Researcher: The binder covers a largely nonpolar, mostly helical surface, edged with charged residues, on an HK97 gp10 family phage protein from Burkholderiales.

The target sequence is: MSVFRADLDLRGFHAKTNRAEAVFGRTLDRFVSRGAHEFAREEKLQAPKAFSAMTQSIAVQQNGTADYSVVPTARYAEAVEKGGKPHLAPLLPLYLWLKYTKRVSDEKELRARTYGLRRFIAKHGTKANPFVNRTRIKMQGRVVRLVRDGVAAATQEAFGK

The starting design, a helical minibinder, is: DKKEKALKKYEKKVKKQIKKIAKKEKKLMNIDDIVEEVADAVADGDDGDSALSWIRRYARKVKKPMGSIFDLIRELGDTLEELLAELAALDAED

Folding the sequences together gives this model.
Amino acid sequence: MSVFRADLDLRGFHAKTNRAEAVFGRTLDRFVSRGAHEFAREEKLQAPKAFSAMTQSIAVQQNGTADYSVVPTARYAEAVEKGGKPHLAPLLPLYLWLKYTKRVSDEKELRARTYGLRRFIAKHGTKANPFVNRTRIKMQGRVVRLVRDGVAAATQEAFGK
Amino acid sequence: DKKEKALKKYEKKVKKQIKKIAKKEKKLMNIDDIVEEVADAVADGDDGDSALSWIRRYARKVKKPMGSIFDLIRELGDTLEELLAELAALDAED
């Protein structure tokens, strides 16, 4: 399309340009949003099953038009992804994890396992489980295709009219 | 004639602006280069963000070039308005 082929009547030129940009943004946003939600669904499937609170914390966040993040909002998600060095972990999170994730109902057993897990982490640290990177590897092609299709559709809607 | 000089001046500027718009449009429609650039950056692990936010990087790499196209189109509009204003001023000199 040639912009210079318009007649010399420039009334509404900037308004038409602003409308085209808005249409482009809305159209691209639909495709990027779909990609983000598909990624989040896969990330939940890839997340370690022992970490149900972290899996439930995986959220799609819109930062602006066609600008999305898919992040686990649980504060220990990065430690699960990258693993951790030996350290003295707080007891309460380990207790709650064992109680609700491993369904340990006997209080004496729960306390014993909580302290045992803390000792293990203090001695050995935690092994990396890079579930976000696995999701990226699996979904990268699909997300790229959606973005490509989104650009094509947005260009058509903004300039094809 | 003074009007002819003005038209030649703005014709050169407008041709340059249209060429810039066409180059940016071609680059955006060739999205494979953009996709490859983002994929290489993510694979190298050289972003300041964790792997947890990589999808946002693709969106930003597309959004910037398109914003540039709309800015260039607005600049072209401004240039054409300047031409019309100069022509009107030359008509009023008499």

Modeller: Every structure and binding effect we discuss is computed, and none is measured. Each candidate is compared with the working design, the best so far.

Researcher: What comes of the binder substitutions V42->I, F70->K and R74->F?

Modeller: They are predicted to impair binding severely, leaving no reliable placement. Before, V42 grazes target R136, F70 nestles among target A20, E21, F24 and F159, and R74 forms a salt bridge with target E21. Burying a lysine could be costly, but the effects cannot be separated.

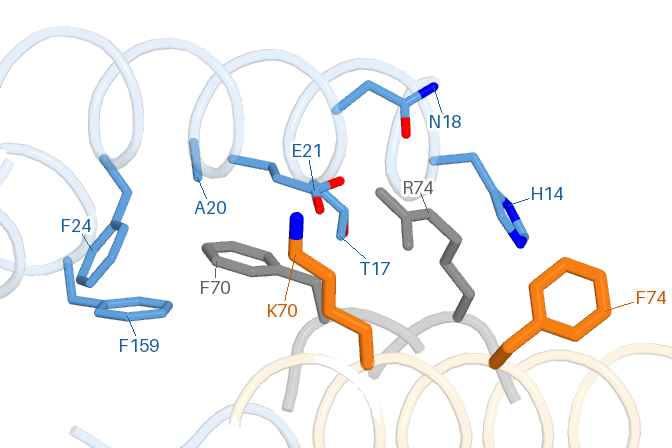
F70->K and R74->F, laid onto the earlier pose near target E21, F24 and F159, with old side chains gray, new ones orange and target residues blue. Dashes in these pictures mark polar contacts in a single prediction; the discussion ignores those that don't recur across predictions.

Researcher: And I31->P, in the second helix?

Modeller: Expected binding is about the same. Isoleucine touches target V147 and R148, while proline reaches V151, apparently trading one nonpolar contact for another.

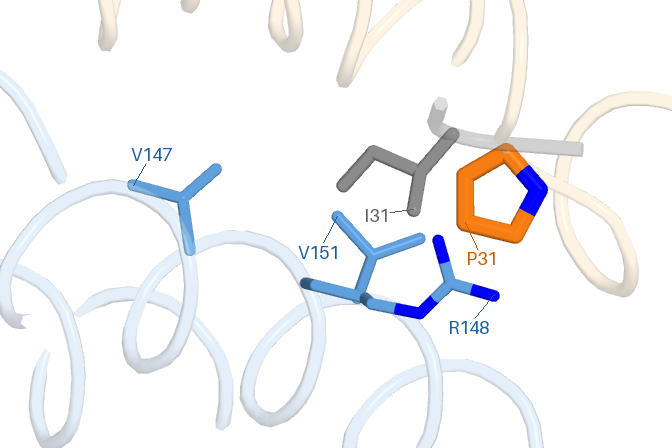
I31->P beside target V147, R148 and V151.

Researcher: What about L52->D, K63->N and F70->L?

Modeller: This candidate is far less likely to bind, by the model, and its position is uncertain. It removes a leucine lying against target P72 and V132, a lysine hydrogen-bonded to the backbone of target T65, and the ring at binder position 70. Any of these could matter.

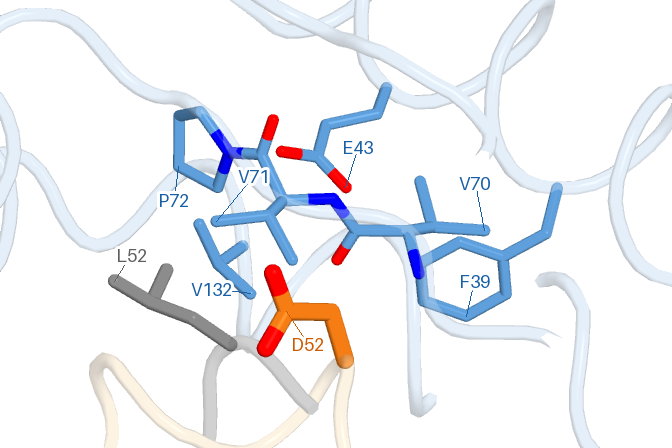
L52->D near target F39, P72 and V132.

Researcher: How does I55->F fare, in the third helix?

Modeller: Predicted binding hardly moves. Isoleucine contacts target A36 and F39, and the larger ring reaches V32, G35, A36, Y68 and V143. There is room for it, but the wider contact brings no evident gain.

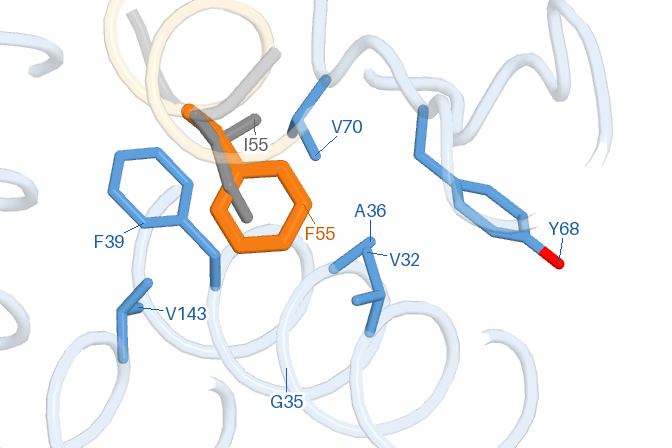
I55->F among target V32, G35, A36, F39 and Y68.

Researcher: And its neighbour, R56->Y?

Modeller: The model sees little difference. The salt bridge to target D67 gives way to contact with target Y68, including a hydrogen bond between backbones, which may compensate.

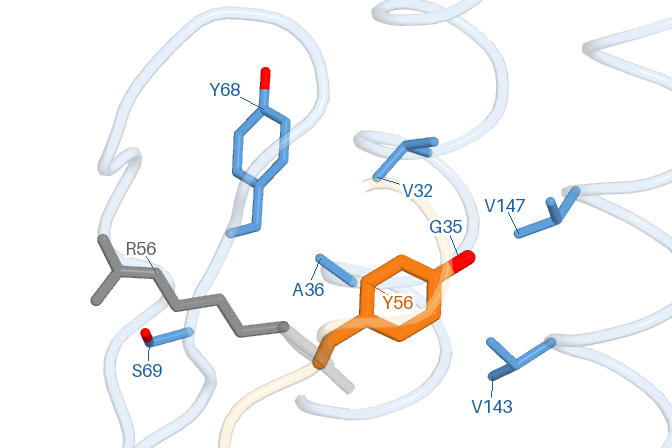
R56->Y near target Y68 and S69.

Researcher: What does I31->V do?

Modeller: It leaves predicted binding about level. The shorter side chain keeps target R148 and loses V147, suggesting that the latter contact is dispensable.

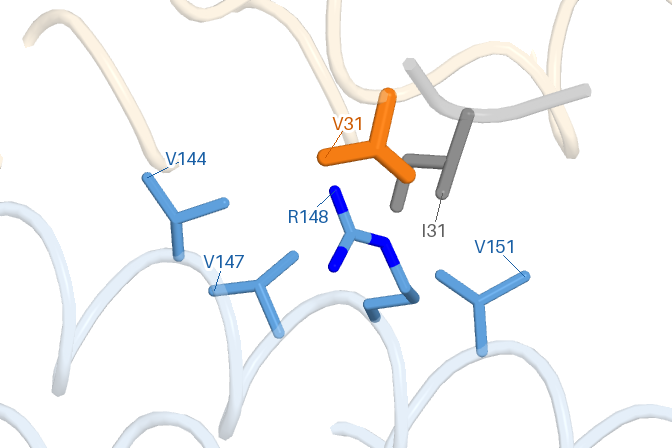
I31->V beside target V147 and R148.

Researcher: Take L28->Y, V42->T and F70->R together.

Modeller: A much weaker binder is expected, with no dependable arrangement of the complex. Binder L28 originally meets target V151, and V42 is peripheral. Arginine may be ill suited to the mostly nonpolar site of F70, though it is not tested alone.

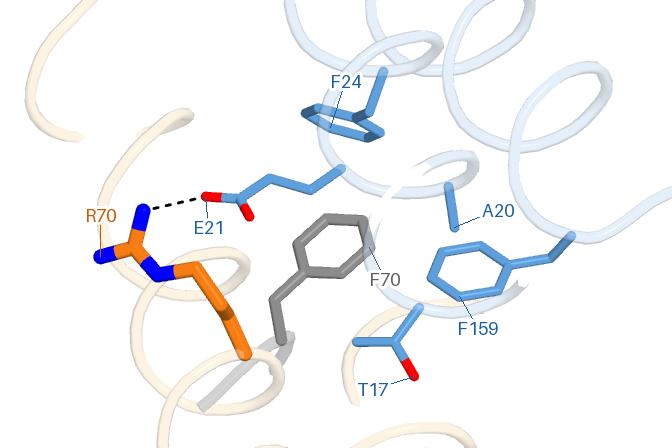
F70->R near target A20, E21, F24 and F159.

Researcher: What of L28->M, I31->R and I55->V?

Modeller: The candidate is about as likely to bind, by the model. Methionine loses target V151, arginine only skims target R148, and valine keeps target A36 but not F39. The contacts do not explain why these losses are tolerated.

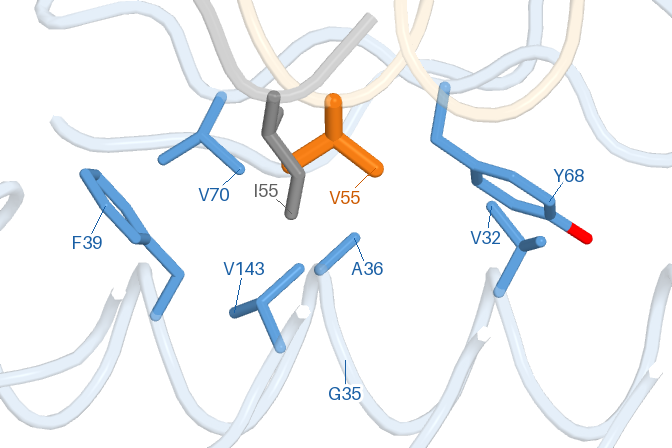
I55->V near target A36 and F39.

Researcher: And L28->I alone, in the first helix?

Modeller: No real change in binding is predicted. Contact with target V151 fades, while binder R60 gains a salt bridge to target D67. The starting design is still the working design.

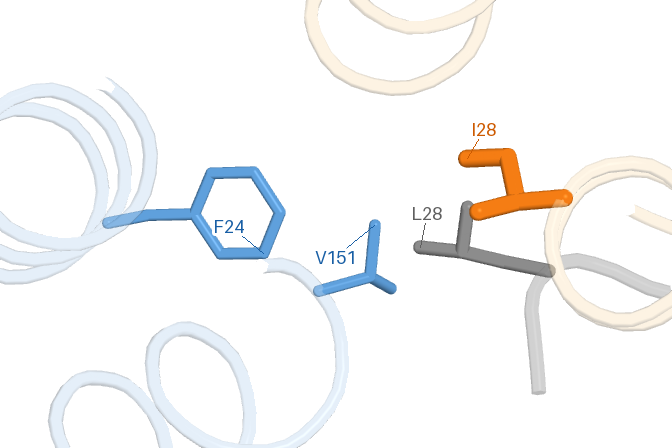
L28->I near target F24 and V151.

Researcher: How about M29->K, I31->P and M66->T?

Modeller: These are predicted to improve binding, and all enter the working design. Binder position 29 brushes target T155 before and after, proline moves onto target V151, and threonine keeps target F24 while losing F159. Binder V42 also gains a backbone hydrogen bond to target R136. Proline alone was neutral, so the gain presumably involves the other substitutions or the combination.

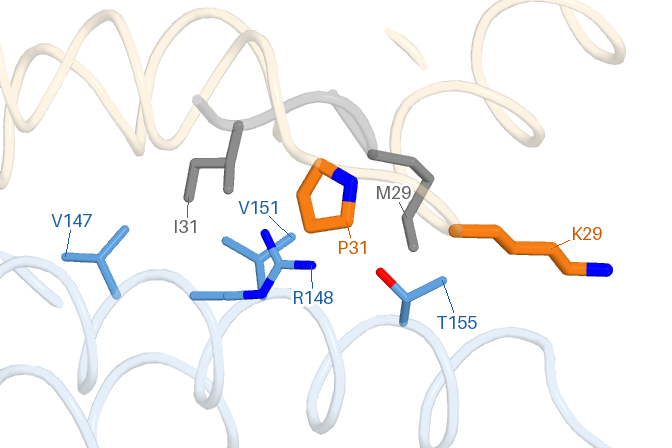
I31->P and M29->K near target R148, V151 and T155.

Researcher: What happens with just F70->L?

Modeller: Binding is predicted to suffer greatly, and the model cannot place the binder with confidence. Leucine is also hydrophobic, so the site among target A20, E21, F24 and F159 seems to need phenylalanine's size and flat shape. Losing that ring could also account for the earlier candidates altered here.

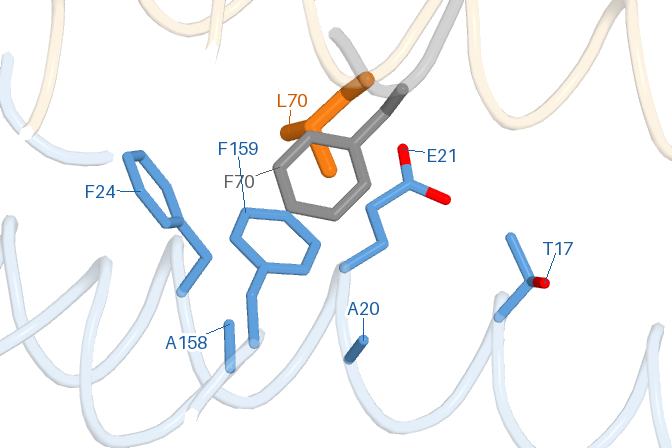
F70->L near target A20, E21, F24 and F159.

Researcher: Consider A51->S, I55->F and Y58->L.

Modeller: A stronger binder is expected, and this becomes the working design. Serine lightly touches target E81 as well as K82 and V132. Phenylalanine extends isoleucine's contacts with target A36 and V70 to G35, F39, Y68 and V143, while leucine draws back from V143. The smaller residue at 58 may accommodate the ring, but I55->F alone was neutral earlier, and no single substitution can take the credit.

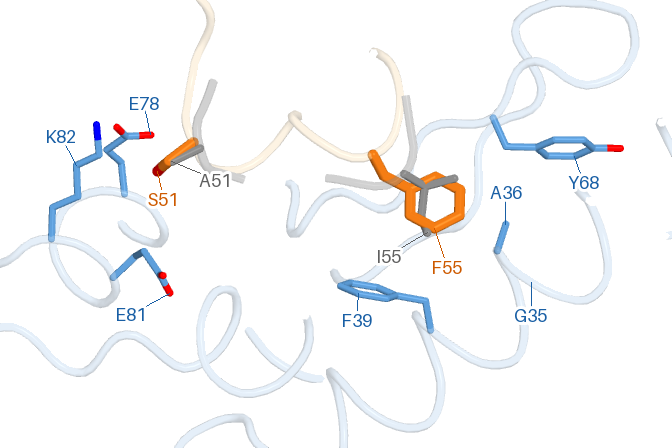
I55->F and A51->S near target A36, F39, Y68 and K82.

Researcher: What does E86->K change?

Modeller: Predicted binding stays much as it is. Neither side chain has a lasting contact with the target, which probably explains why the charge reversal matters little. It is not kept.

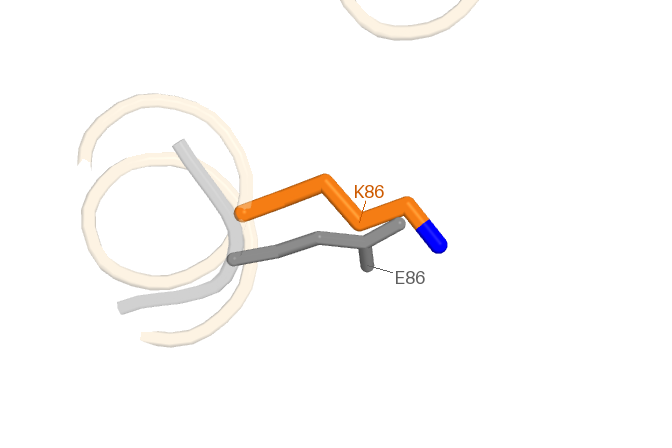
E86->K, with no target residue close enough to be drawn.

Researcher: And P31->A, D44->R and F70->H?

Modeller: By the model, this candidate is much less likely to bind, and no trustworthy complex emerges. Before, P31 meets target V151 and D44 grazes target R136. Histidine retains a ring at 70, but a smaller, more polar one. That fits a need for phenylalanine, although the other substitutions may contribute.

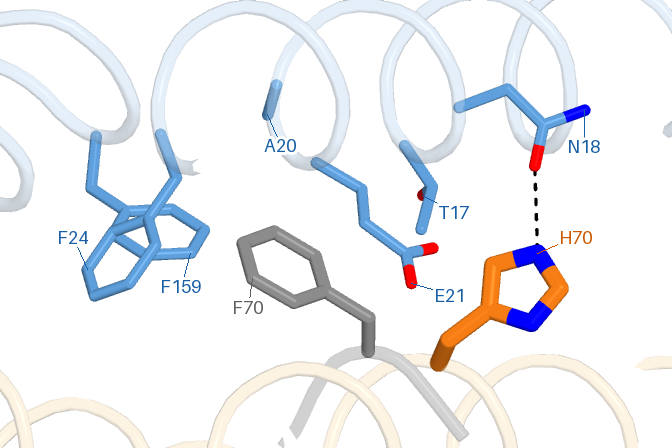
F70->H near target E21, F24 and F159.

Researcher: What follows from R74->Y?

Modeller: It is predicted to improve binding and joins the working design. Arginine has a hydrogen bond to target N18 and a salt bridge to E21. Tyrosine instead lies against target T17 and E21 and hydrogen-bonds to E21, so it probably helps by covering surface while retaining a polar link. Binder E25, K29 and P31 gain contacts too.

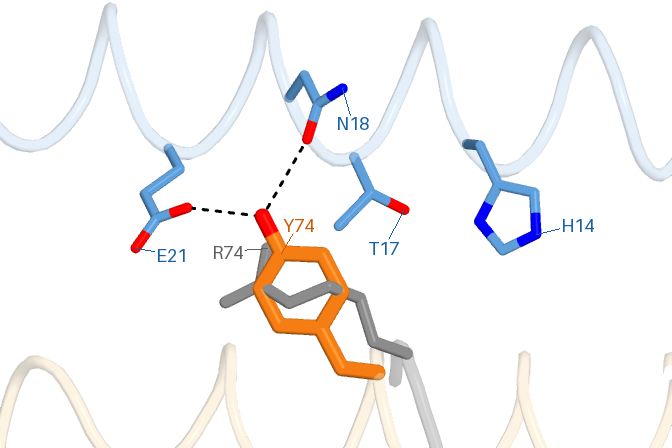
R74->Y beside target T17, N18 and E21.

Researcher: What about Y10->L, E36->L and K63->R?

Modeller: They are predicted to impair binding greatly. Binder position 10 loses its faint touch on target F4, and E36->L removes a salt bridge to target R148. At binder position 63, a hydrogen bond to the backbone of target T65 gives way to a salt bridge with D67. Binder D32 also loses packing against R148. Weakened support around that arginine is one plausible cause, but it is not isolated.

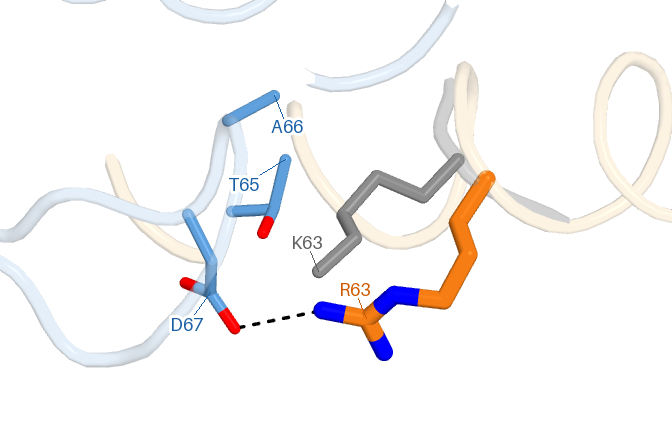
K63->R near target T65, A66 and D67.

Researcher: And L28->S, F55->Y and G77->P?

Modeller: The expectation is a far weaker binder, without a settled position. Before, binder L28 rests against target T155, F55 fills the pocket around target A36, and G77 lies near target F13 and H14. A buried hydroxyl could be unfavorable, and proline could disrupt the third helix, but neither is tested separately.

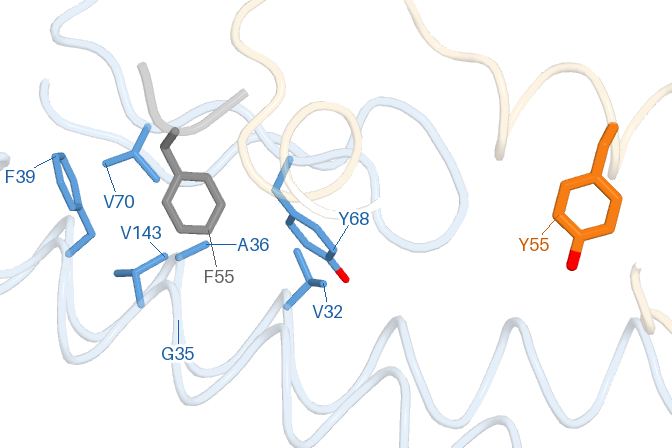
F55->Y, laid onto the earlier pose among target G35, A36, F39 and Y68.

Researcher: Which design comes out best overall?

Modeller: The one carrying M29->K, I31->P, A51->S, I55->F, Y58->L, M66->T and R74->Y. It is expected to be a much stronger binder than the start, and its interface is confidently predicted.

Its sequence is: DKKEKALKKYEKKVKKQIKKIAKKEKKLKNPDDIVEEVADAVADGDDGDSSLSWFRRLARKVKKPTGSIFDLIYELGDTLEELLAELAALDAED

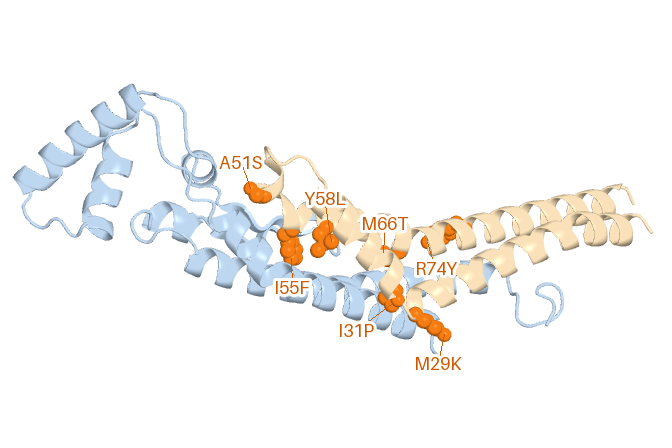
The final complex, with the target pale blue, the binder pale orange and side chains that differ from the start as orange spheres.

Researcher: What does this target want from a binder?

Modeller: The predictions most clearly favor phenylalanine at binder position 70, against target F24 and F159, and tyrosine at 74, covering target T17 and bonding to E21. The best design also places hydrophobic W54 and F55 around target F39 and V143, although smaller nonpolar residues at 55 are tolerated earlier. Binder I73, L80 and L84 extend the nonpolar contact over target F13 and L10, and acidic D32 and E36 pair with target R148, though none of these is tested alone. Binder positions 31, 56 and 86 appear more flexible.

The predictions argue chiefly against replacing F70, even with leucine. More tentatively, since these substitutions come in groups, they disfavor removing the acid at 36, putting polar groups at 52 or 55, and inserting proline in the middle of the third helix.